Designing a minibinder for a YgiT-type zinc finger protein

The target is a YgiT-type zinc finger protein, or possibly one domain of it: MQRKRKNMMDTCIWCKNSKLRDGETDIEVNIAGEVVIFPGIKCKICPECGEKYYDADSEQQKHIDEITHRLHTHYKSLHLRRKLSRSGDSLLLRIPRDVEREYGLNENIEVEISAYDKKKIIIEVV

The starting binder is: DYDFEVHLFEVVDGEPTEVGSKRIRIPEEDLYSPHTVTIDVGGEEVEITIKLPPQFTKKSRITLPQPVKPLGDSAKEYVVYIRRI

Predicted complex (target, then binder):
């Protein structure tokens, strides 16, 4: 047992006696199939095992968390599942409110509809 | 889904000692929410809330120390180390 005080970010907890060194890395994050890169992120690195340590309470981490949350929310709003509904002899696709807001859609907007490989219907704002 | 090891350390006089661990599985859609984990520490259950930041989506050799306060008994000082498997 060492008699001196240890800082939680001073020593690698997996290698026990390896002193962490200051480092910087690019972080790749996969959010619903989209790759986002945060460049130049400060961390501490164990030179023996390569483990990277990030301070959960840092302003850097709060910023990463905020951006990631916004992107995740955006991608969730774009990957929606809806049943078609019927009104008389017509089939209807109800545009989700999140998509309506994201694209600024309203009843005055004209769209072009095209089909691809019998599985995709593409709706483009003209 | 993502698998994590959650390692609970009790800190006495600045010295962390591991007192328990648990493996959890989290769906990707739940990564950005706080998670409650119950860890057995010497026959007692310690309940903590953790965060799983986005660094875990692409890399498995990342540790993020988190000071935590357990629900119920807050007299002891704890830190959590989380590692993706």
């Amino acid at each position: 047992m060492q008699r001196k005080r240890k800082n939680m970010m001073d020593t690698c907890i997996w290698c026990k006696n390896s002193k962490l060194r200051d480092g910087e890395t690019d972080i790749e994050v996969n959010i619903a199939g989209e790759v986002v890169i945060f460049p130049g992120i400060k961390c501490k690195i164990c030179p023996e095992c390569g483990e990277k340590y990030y301070d959960a309470d840092s302003e850097q981490q709060k910023h990463i968390d905020e951006i990631t949350h916004r992107l995740h929310t955006h991608y969730k709003s774009l990957h929606l599942r809806r049943k078609l509904s019927r009104s008389g002899d017509s089939l209807l696709l109800r545009i989700p409110r999140d998509v309506e807001r994201e694209y600024g859609l309203n009843e005055n907007i004209e769209v072009e509809i095209s089909a691809y490989d019998k599985k995709k219907i593409i709706i483009e704002v003209v | 889904d993502y698998d994590f090891e959650v390692h609970l350390f009790e800190v006495v006089d600045g010295e962390p000692t591991e007192v328990g661990s648990k493996r959890i599985r989290i769906p990707e859609e739940d990564l950005y929410s706080p998670h409650t984990v119950t860890i057995d520490v010497g026959g007692e259950e310690v309940e903590i809330t953790i965060k799983l930041p986005p660094q875990f989506t692409k890399k498995s050799r990342i540790t993020l120390p988190q000071p935590v306060k357990p629900l119920g008994d807050s007299a002891k000082e704890y830190v959590v180390y989380i590692r993706r498997i």

Every structure and every change in binding described here is a computed prediction, not a measurement.

1. The substitution is I to Q at position 62, where the binder's strand residue rests against target Y54 and hydrogen-bonds through its backbone to target E51. Does this mutant outperform the starting design in predicted binding? Yes, it does, and it becomes the reference, the design to beat. Q62 keeps the backbone bond but leaves Y54. Binder Y81 gains contact with target W14, while binder T63 loses its bond to E51. These exchanges do not readily explain the gain.

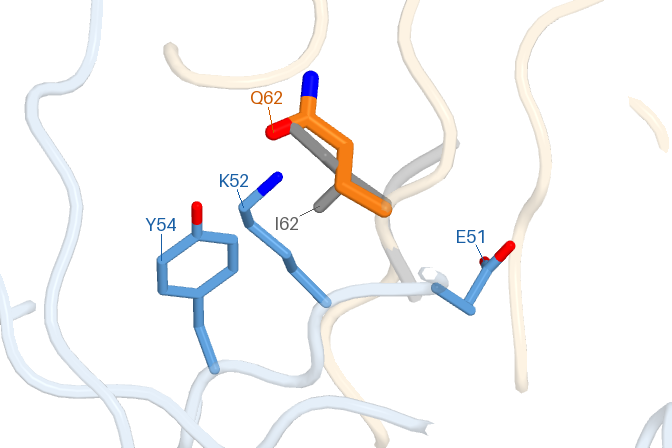
I to Q at position 62 beside target E51, K52 and Y54, with the old side chain gray, the new one orange and target residues blue. Dashes in these pictures mark polar contacts in a single prediction; the discussion ignores those that don't recur across predictions.

2. H to N at position 7 comes with Y to P at position 81. Both binder residues sit in strands and touch target W14, and Y81 also meets target I13 and Y53. Is this mutant predicted to be a stronger binder? No, it is weaker. N7 only grazes W14, and P81 reaches just target M8 and I13. Losing ring contacts on this hydrophobic patch probably hurts, and proline may disturb the strand, but the two effects cannot be separated.

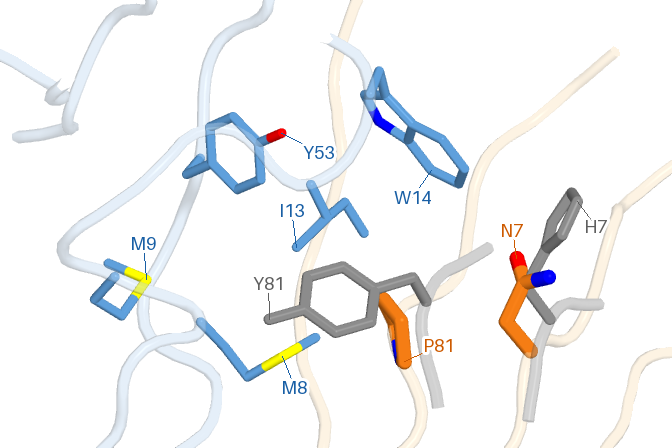
Y to P at position 81 and H to N at position 7, with target M8, M9, I13, W14 and Y53.

3. K to I at position 58 replaces a binder loop residue that forms a salt bridge with target E28. Is predicted binding weaker or stronger? Weaker. Isoleucine lies against target E28, V29 and N30, but these nonpolar contacts apparently do not make up for the lost charge pair.

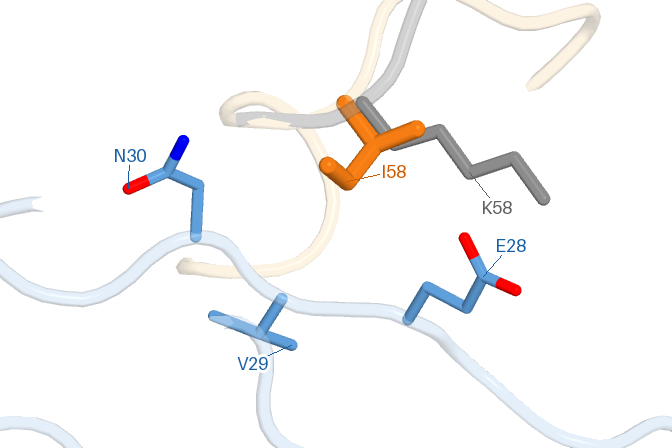
K to I at position 58, with target E28, V29 and N30.

4. This mutant has P to E at position 16 and P to R at position 65, both in binder strands. P16 has no lasting contact, while P65 touches target Y53. Does it outperform the reference in modelled binding? Yes, and both substitutions are carried forward. E16 merely brushes target N7 and M8. R65 touches target M8 and M9, bonds to the N7 backbone, forms a salt bridge with D55 and pairs backbone to backbone with Y54 and A56. Proline lacks an amide hydrogen, so replacing it plausibly extends the strand pairing, though this mutant isolates neither substitution.

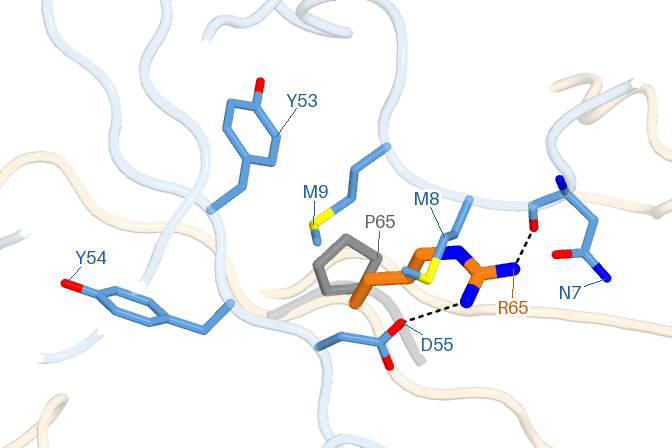
P to R at position 65, with target N7, M8, M9, Y53, Y54 and D55.

5. E to F at position 5 accompanies P to N at position 53. The binder's strand residue E5 skims target W14, and its loop residue P53 skims target Q61 and D65. Is the mutant expected to bind more strongly? No, about as well, and the reference stays. F5 finds no lasting partner. N53 hydrogen-bonds to target D65, but binder T57 loses its hold on target N30, so gains and losses may cancel.

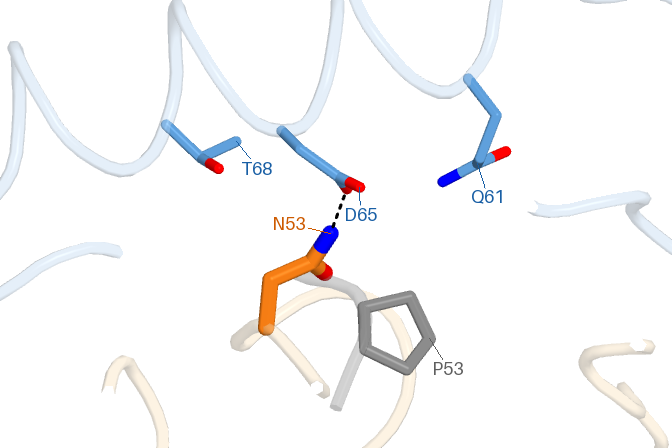
P to N at position 53, with target Q61, D65 and T68.

6. E to Q at position 16 removes the charge from a binder residue in faint contact with target N7 and M8. Is predicted binding weaker or stronger? Neither. Q16 is just as peripheral, brushing target N7 and I13, so the charge here seems unimportant.

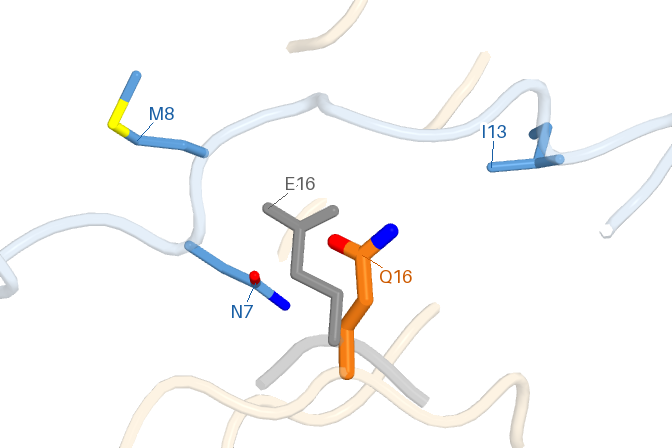
E to Q at position 16, with target N7, M8 and I13.

7. E to A at position 15 is paired with R to K at position 61. Binder E15, in a strand, makes a salt bridge with target R5. Binder R61, in a loop, touches target G50 and E51 and pairs with the K52 backbone. Does the mutant outperform the reference? No, their predicted binding is alike. A15 gives up the bridge, while K61 keeps the E51 and K52 contacts and bonds to the target C49 backbone. Lysine appears to be a fair stand-in, and the bridge dispensable.

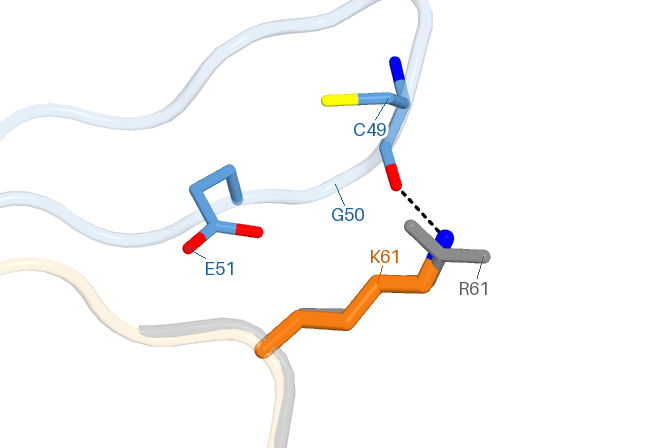
R to K at position 61, with target C49, G50 and E51.

8. R to F at position 61 puts an aromatic ring on the binder next to target G50 and E51. Is this a stronger binder in the model? No, a weaker one. F61 keeps the E51 contact and the backbone bond to target K52, but loses G50. Since lysine is tolerated, a flexible, positive side chain probably suits the acidic E51 better.

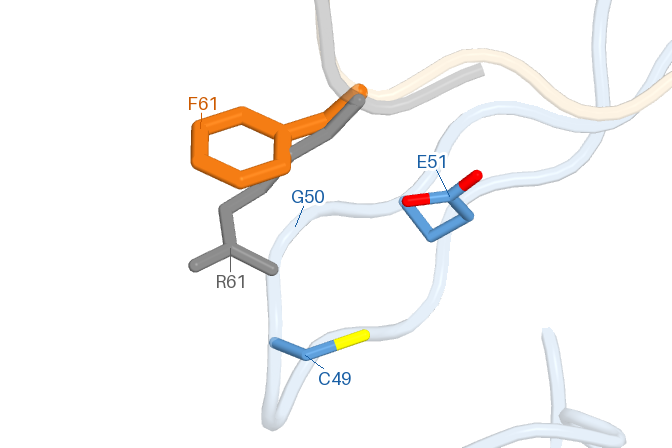
R to F at position 61, with target C49, G50 and E51.

9. E to R at position 15 reverses the binder's charge opposite its salt-bridge partner, target R5. Is computed binding weaker or stronger? Neither. R15 makes no lasting contact with the target, which again suggests that this bridge contributes little.

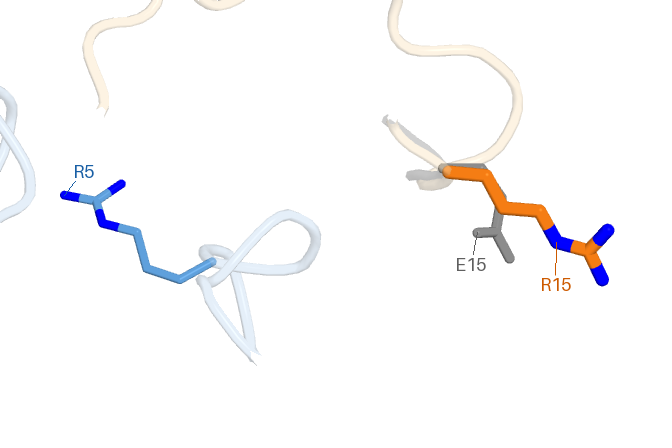
E to R at position 15, with target R5.

10. R to A at position 65 trims the binder side chain that reaches target N7, M8, M9 and D55. Does the mutant outperform the reference in predicted binding? No, they perform alike. A65 loses the N7 bond and the D55 salt bridge, yet still touches M8 and M9 and pairs with the backbone of target Y54 and A56. The backbone therefore seems to matter more here than the arginine side chain.

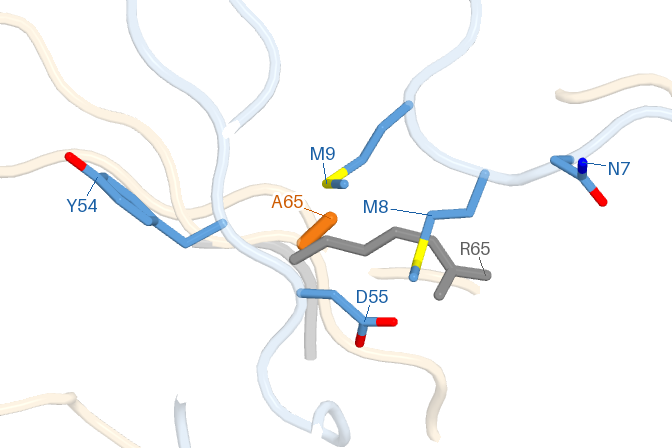
R to A at position 65, with target N7, M8, M9, Y54 and D55.

11. Y to L at position 32 comes with Q to E at position 62. Binder Y32, in a loop, leans on target T68 and H72. In the current reference, binder Q62 touches target Y54 and bonds through its backbone to E51. Is the mutant predicted to bind more strongly? No, about as well. L32 keeps only H72, while E62 adds a hydrogen bond to Y54. The changes may offset each other, or both may be minor.

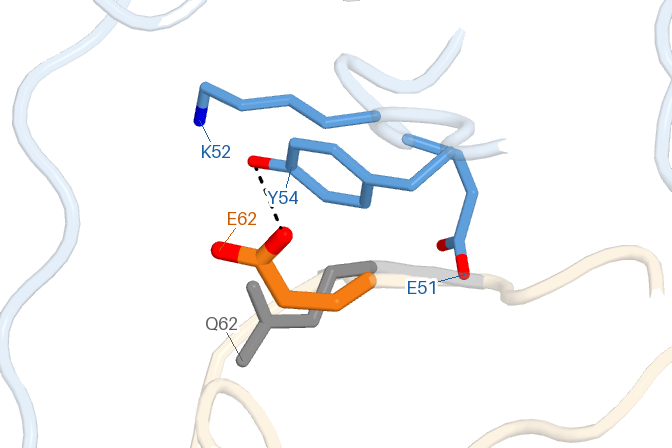
Q to E at position 62, with target E51, K52 and Y54.

12. P to A at position 53 alters the binder loop where it grazes target Q61 and D65. Is predicted binding weaker or stronger? Stronger, and this mutant becomes the reference. A53 itself only brushes Q61. Binder Q55 regains contact with target Y54, while a few contacts fade, including the salt bridge from binder R65 to target D55. A small, less constrained residue may let the loop settle better, but the contacts give no clear explanation.

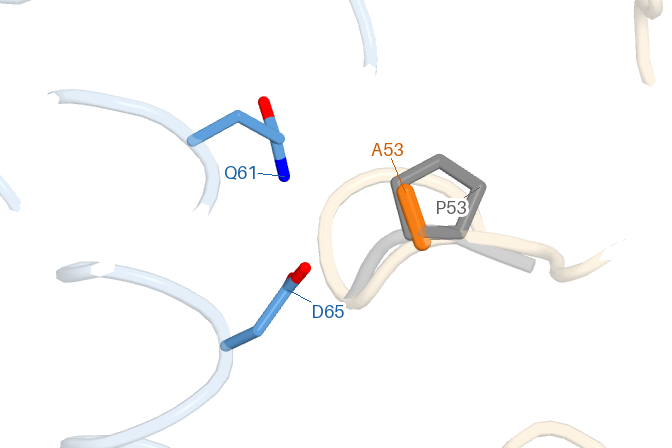
P to A at position 53, with target Q61 and D65.

13. This mutant combines G to A at position 14 with P to N at position 67. The binder's loop residue G14 skims target K6 and N7, and its strand residue P67 lies against target D57. Does it outperform the reference in modelled binding? No, they perform alike. A14 pairs with the N7 backbone and N67 adds hydrogen bonds to D57. Such bonds to target loops may do little more than replace bonds to water.

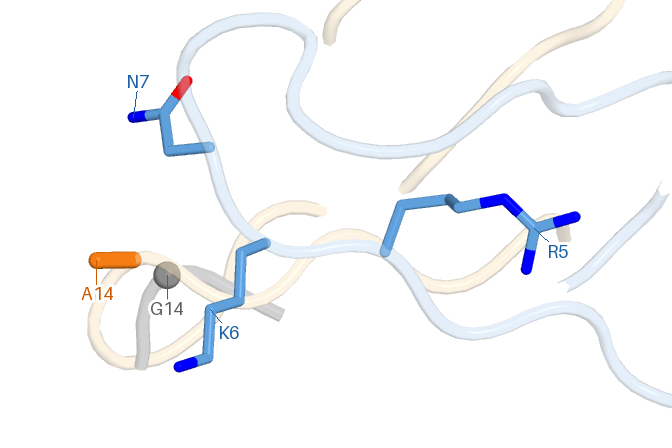
G to A at position 14, with target R5, K6 and N7.

14. G to P at position 14 stiffens the binder loop that passes lightly by target K6 and N7. Is the mutant expected to be a stronger binder? No, it binds about as well. P14 only grazes target R5 and K6, so this position probably contributes little.

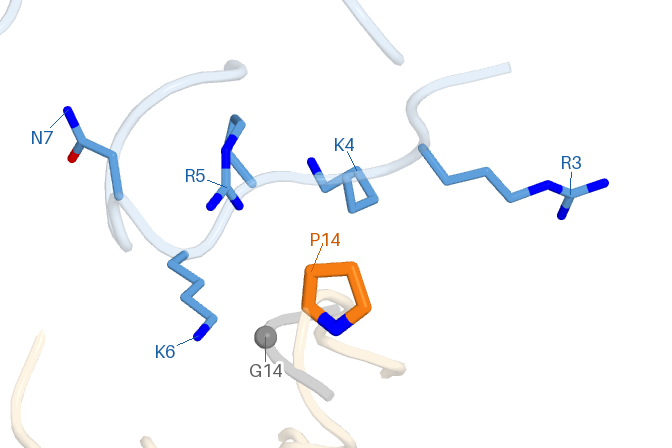
G to P at position 14, with target R3, K4, R5, K6 and N7.

15. Q to W at position 55 replaces a binder loop residue that lies against target I27 and Y54 and hydrogen-bonds to target Q61. Is predicted binding weaker or stronger? Weaker. W55 loses all of these and only skims target E28, V29 and N30, while neighboring binder P54 slips off target I64 and D65. Tryptophan is probably too bulky for the glutamine's niche.

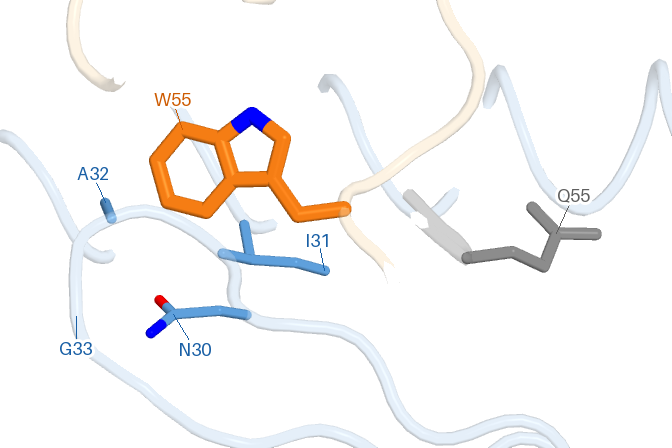
Q to W at position 55, with the old binder laid onto the new pose and target N30, I31, A32 and G33 drawn.

16. E to Q at position 15 neutralizes a binder residue that has no lasting target contact in the current reference. Does the mutant outperform it in computed binding? No, they perform alike. Q15 also stays clear of the target, consistent with the tolerance seen at this position.

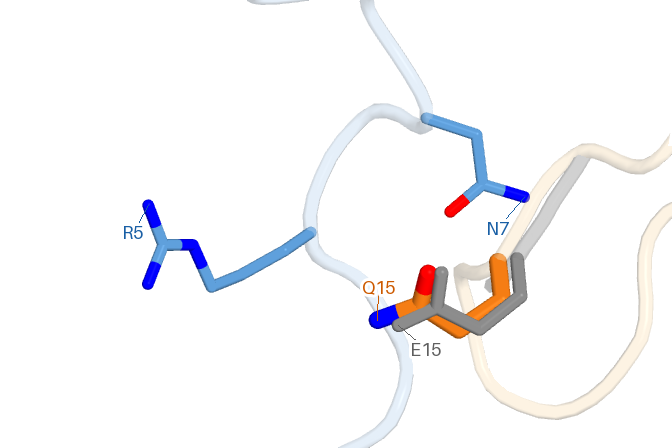
E to Q at position 15, with target R5 and N7.

17. E to W at position 16 joins R to A at position 65. Binder E16 brushes target N7, while binder R65 bonds to the N7 backbone, touches target M9 and pairs with Y54 and A56. Is this predicted to be a stronger binder? No, it binds about as well. W16 settles against target N7 and M8. A65 loses the N7 bond but touches M8 and M9 and keeps the backbone pairing, which probably preserves what matters.

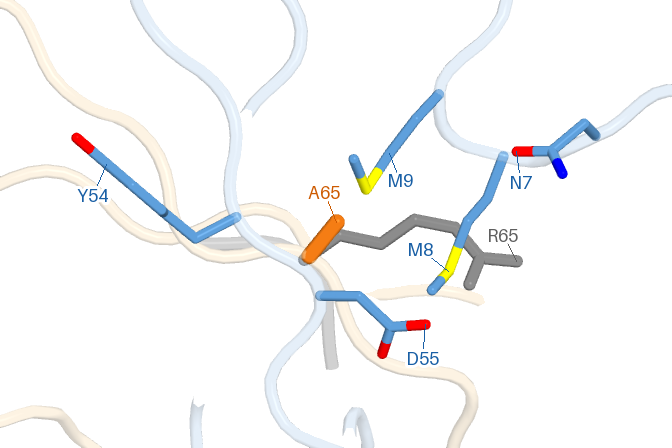
R to A at position 65, with target N7, M8, M9, Y54 and D55.

18. Q to E at position 55 comes with P to V at position 67. Binder Q55 contacts target I27, Y54 and Q61, and binder P67 rests on target D57. Is predicted binding weaker or stronger? Weaker. The binder moves on the target, and its P54 leaves target V29, I64 and D65. E55 still bonds to Q61 but trades I27 and Y54 for V29 and I64, ending up near the negative D65. V67 stays on D57 and adds a backbone bond. Charge repulsion is a plausible cause, though neither substitution is tested alone.

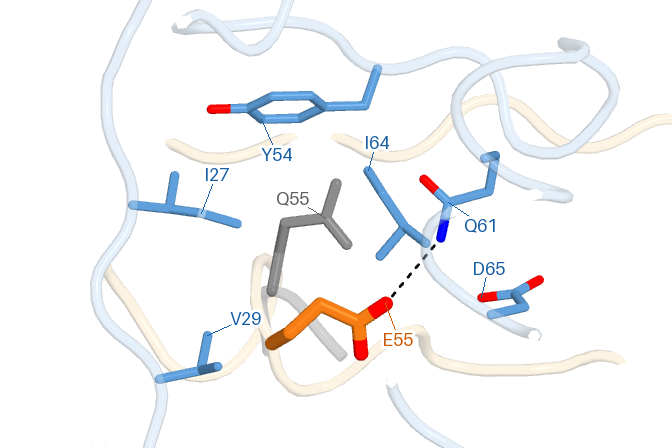
Q to E at position 55, with target I27, V29, Y54, Q61, I64 and D65.

The best design overall is mutant 12, which carries P to E at position 16, P to A at 53, I to Q at 62 and P to R at 65. It is predicted to bind far better than the starting design, with a confidently modelled interface.

Its sequence is: DYDFEVHLFEVVDGEETEVGSKRIRIPEEDLYSPHTVTIDVGGEEVEITIKLAPQFTKKSRQTLRQPVKPLGDSAKEYVVYIRRI

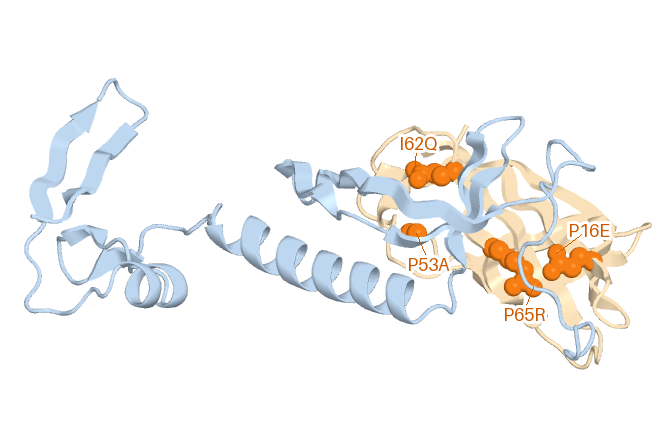
The final complex, with the target pale blue, the binder pale orange and side chains that differ from the start as orange spheres.

For this target, the predictions favor a binder whose positions 61 to 65 pair backbone to backbone with target K52, Y54 and A56. Arginine and alanine both serve at binder position 65, where proline seems best avoided. Glutamine is preferred to isoleucine at 62, and arginine or lysine to phenylalanine at 61.

In the preceding binder loop, the predictions favor alanine over proline at 53, with P54 seated against target V29, I64, D65 and T68. Position 55 does best with a neutral, moderately sized glutamine that reaches target I27, Y54 and Q61. Tryptophan there looks unfavorable, and a negative charge probably is too. Position 58 prefers a positive side chain facing target E28.

The rings of binder H7 and Y81 appear worth keeping against target I13, W14 and Y53, although they are only tested together. Binder positions 14 to 16 tolerate varied side chains, and extra contacts there bring no predicted gain.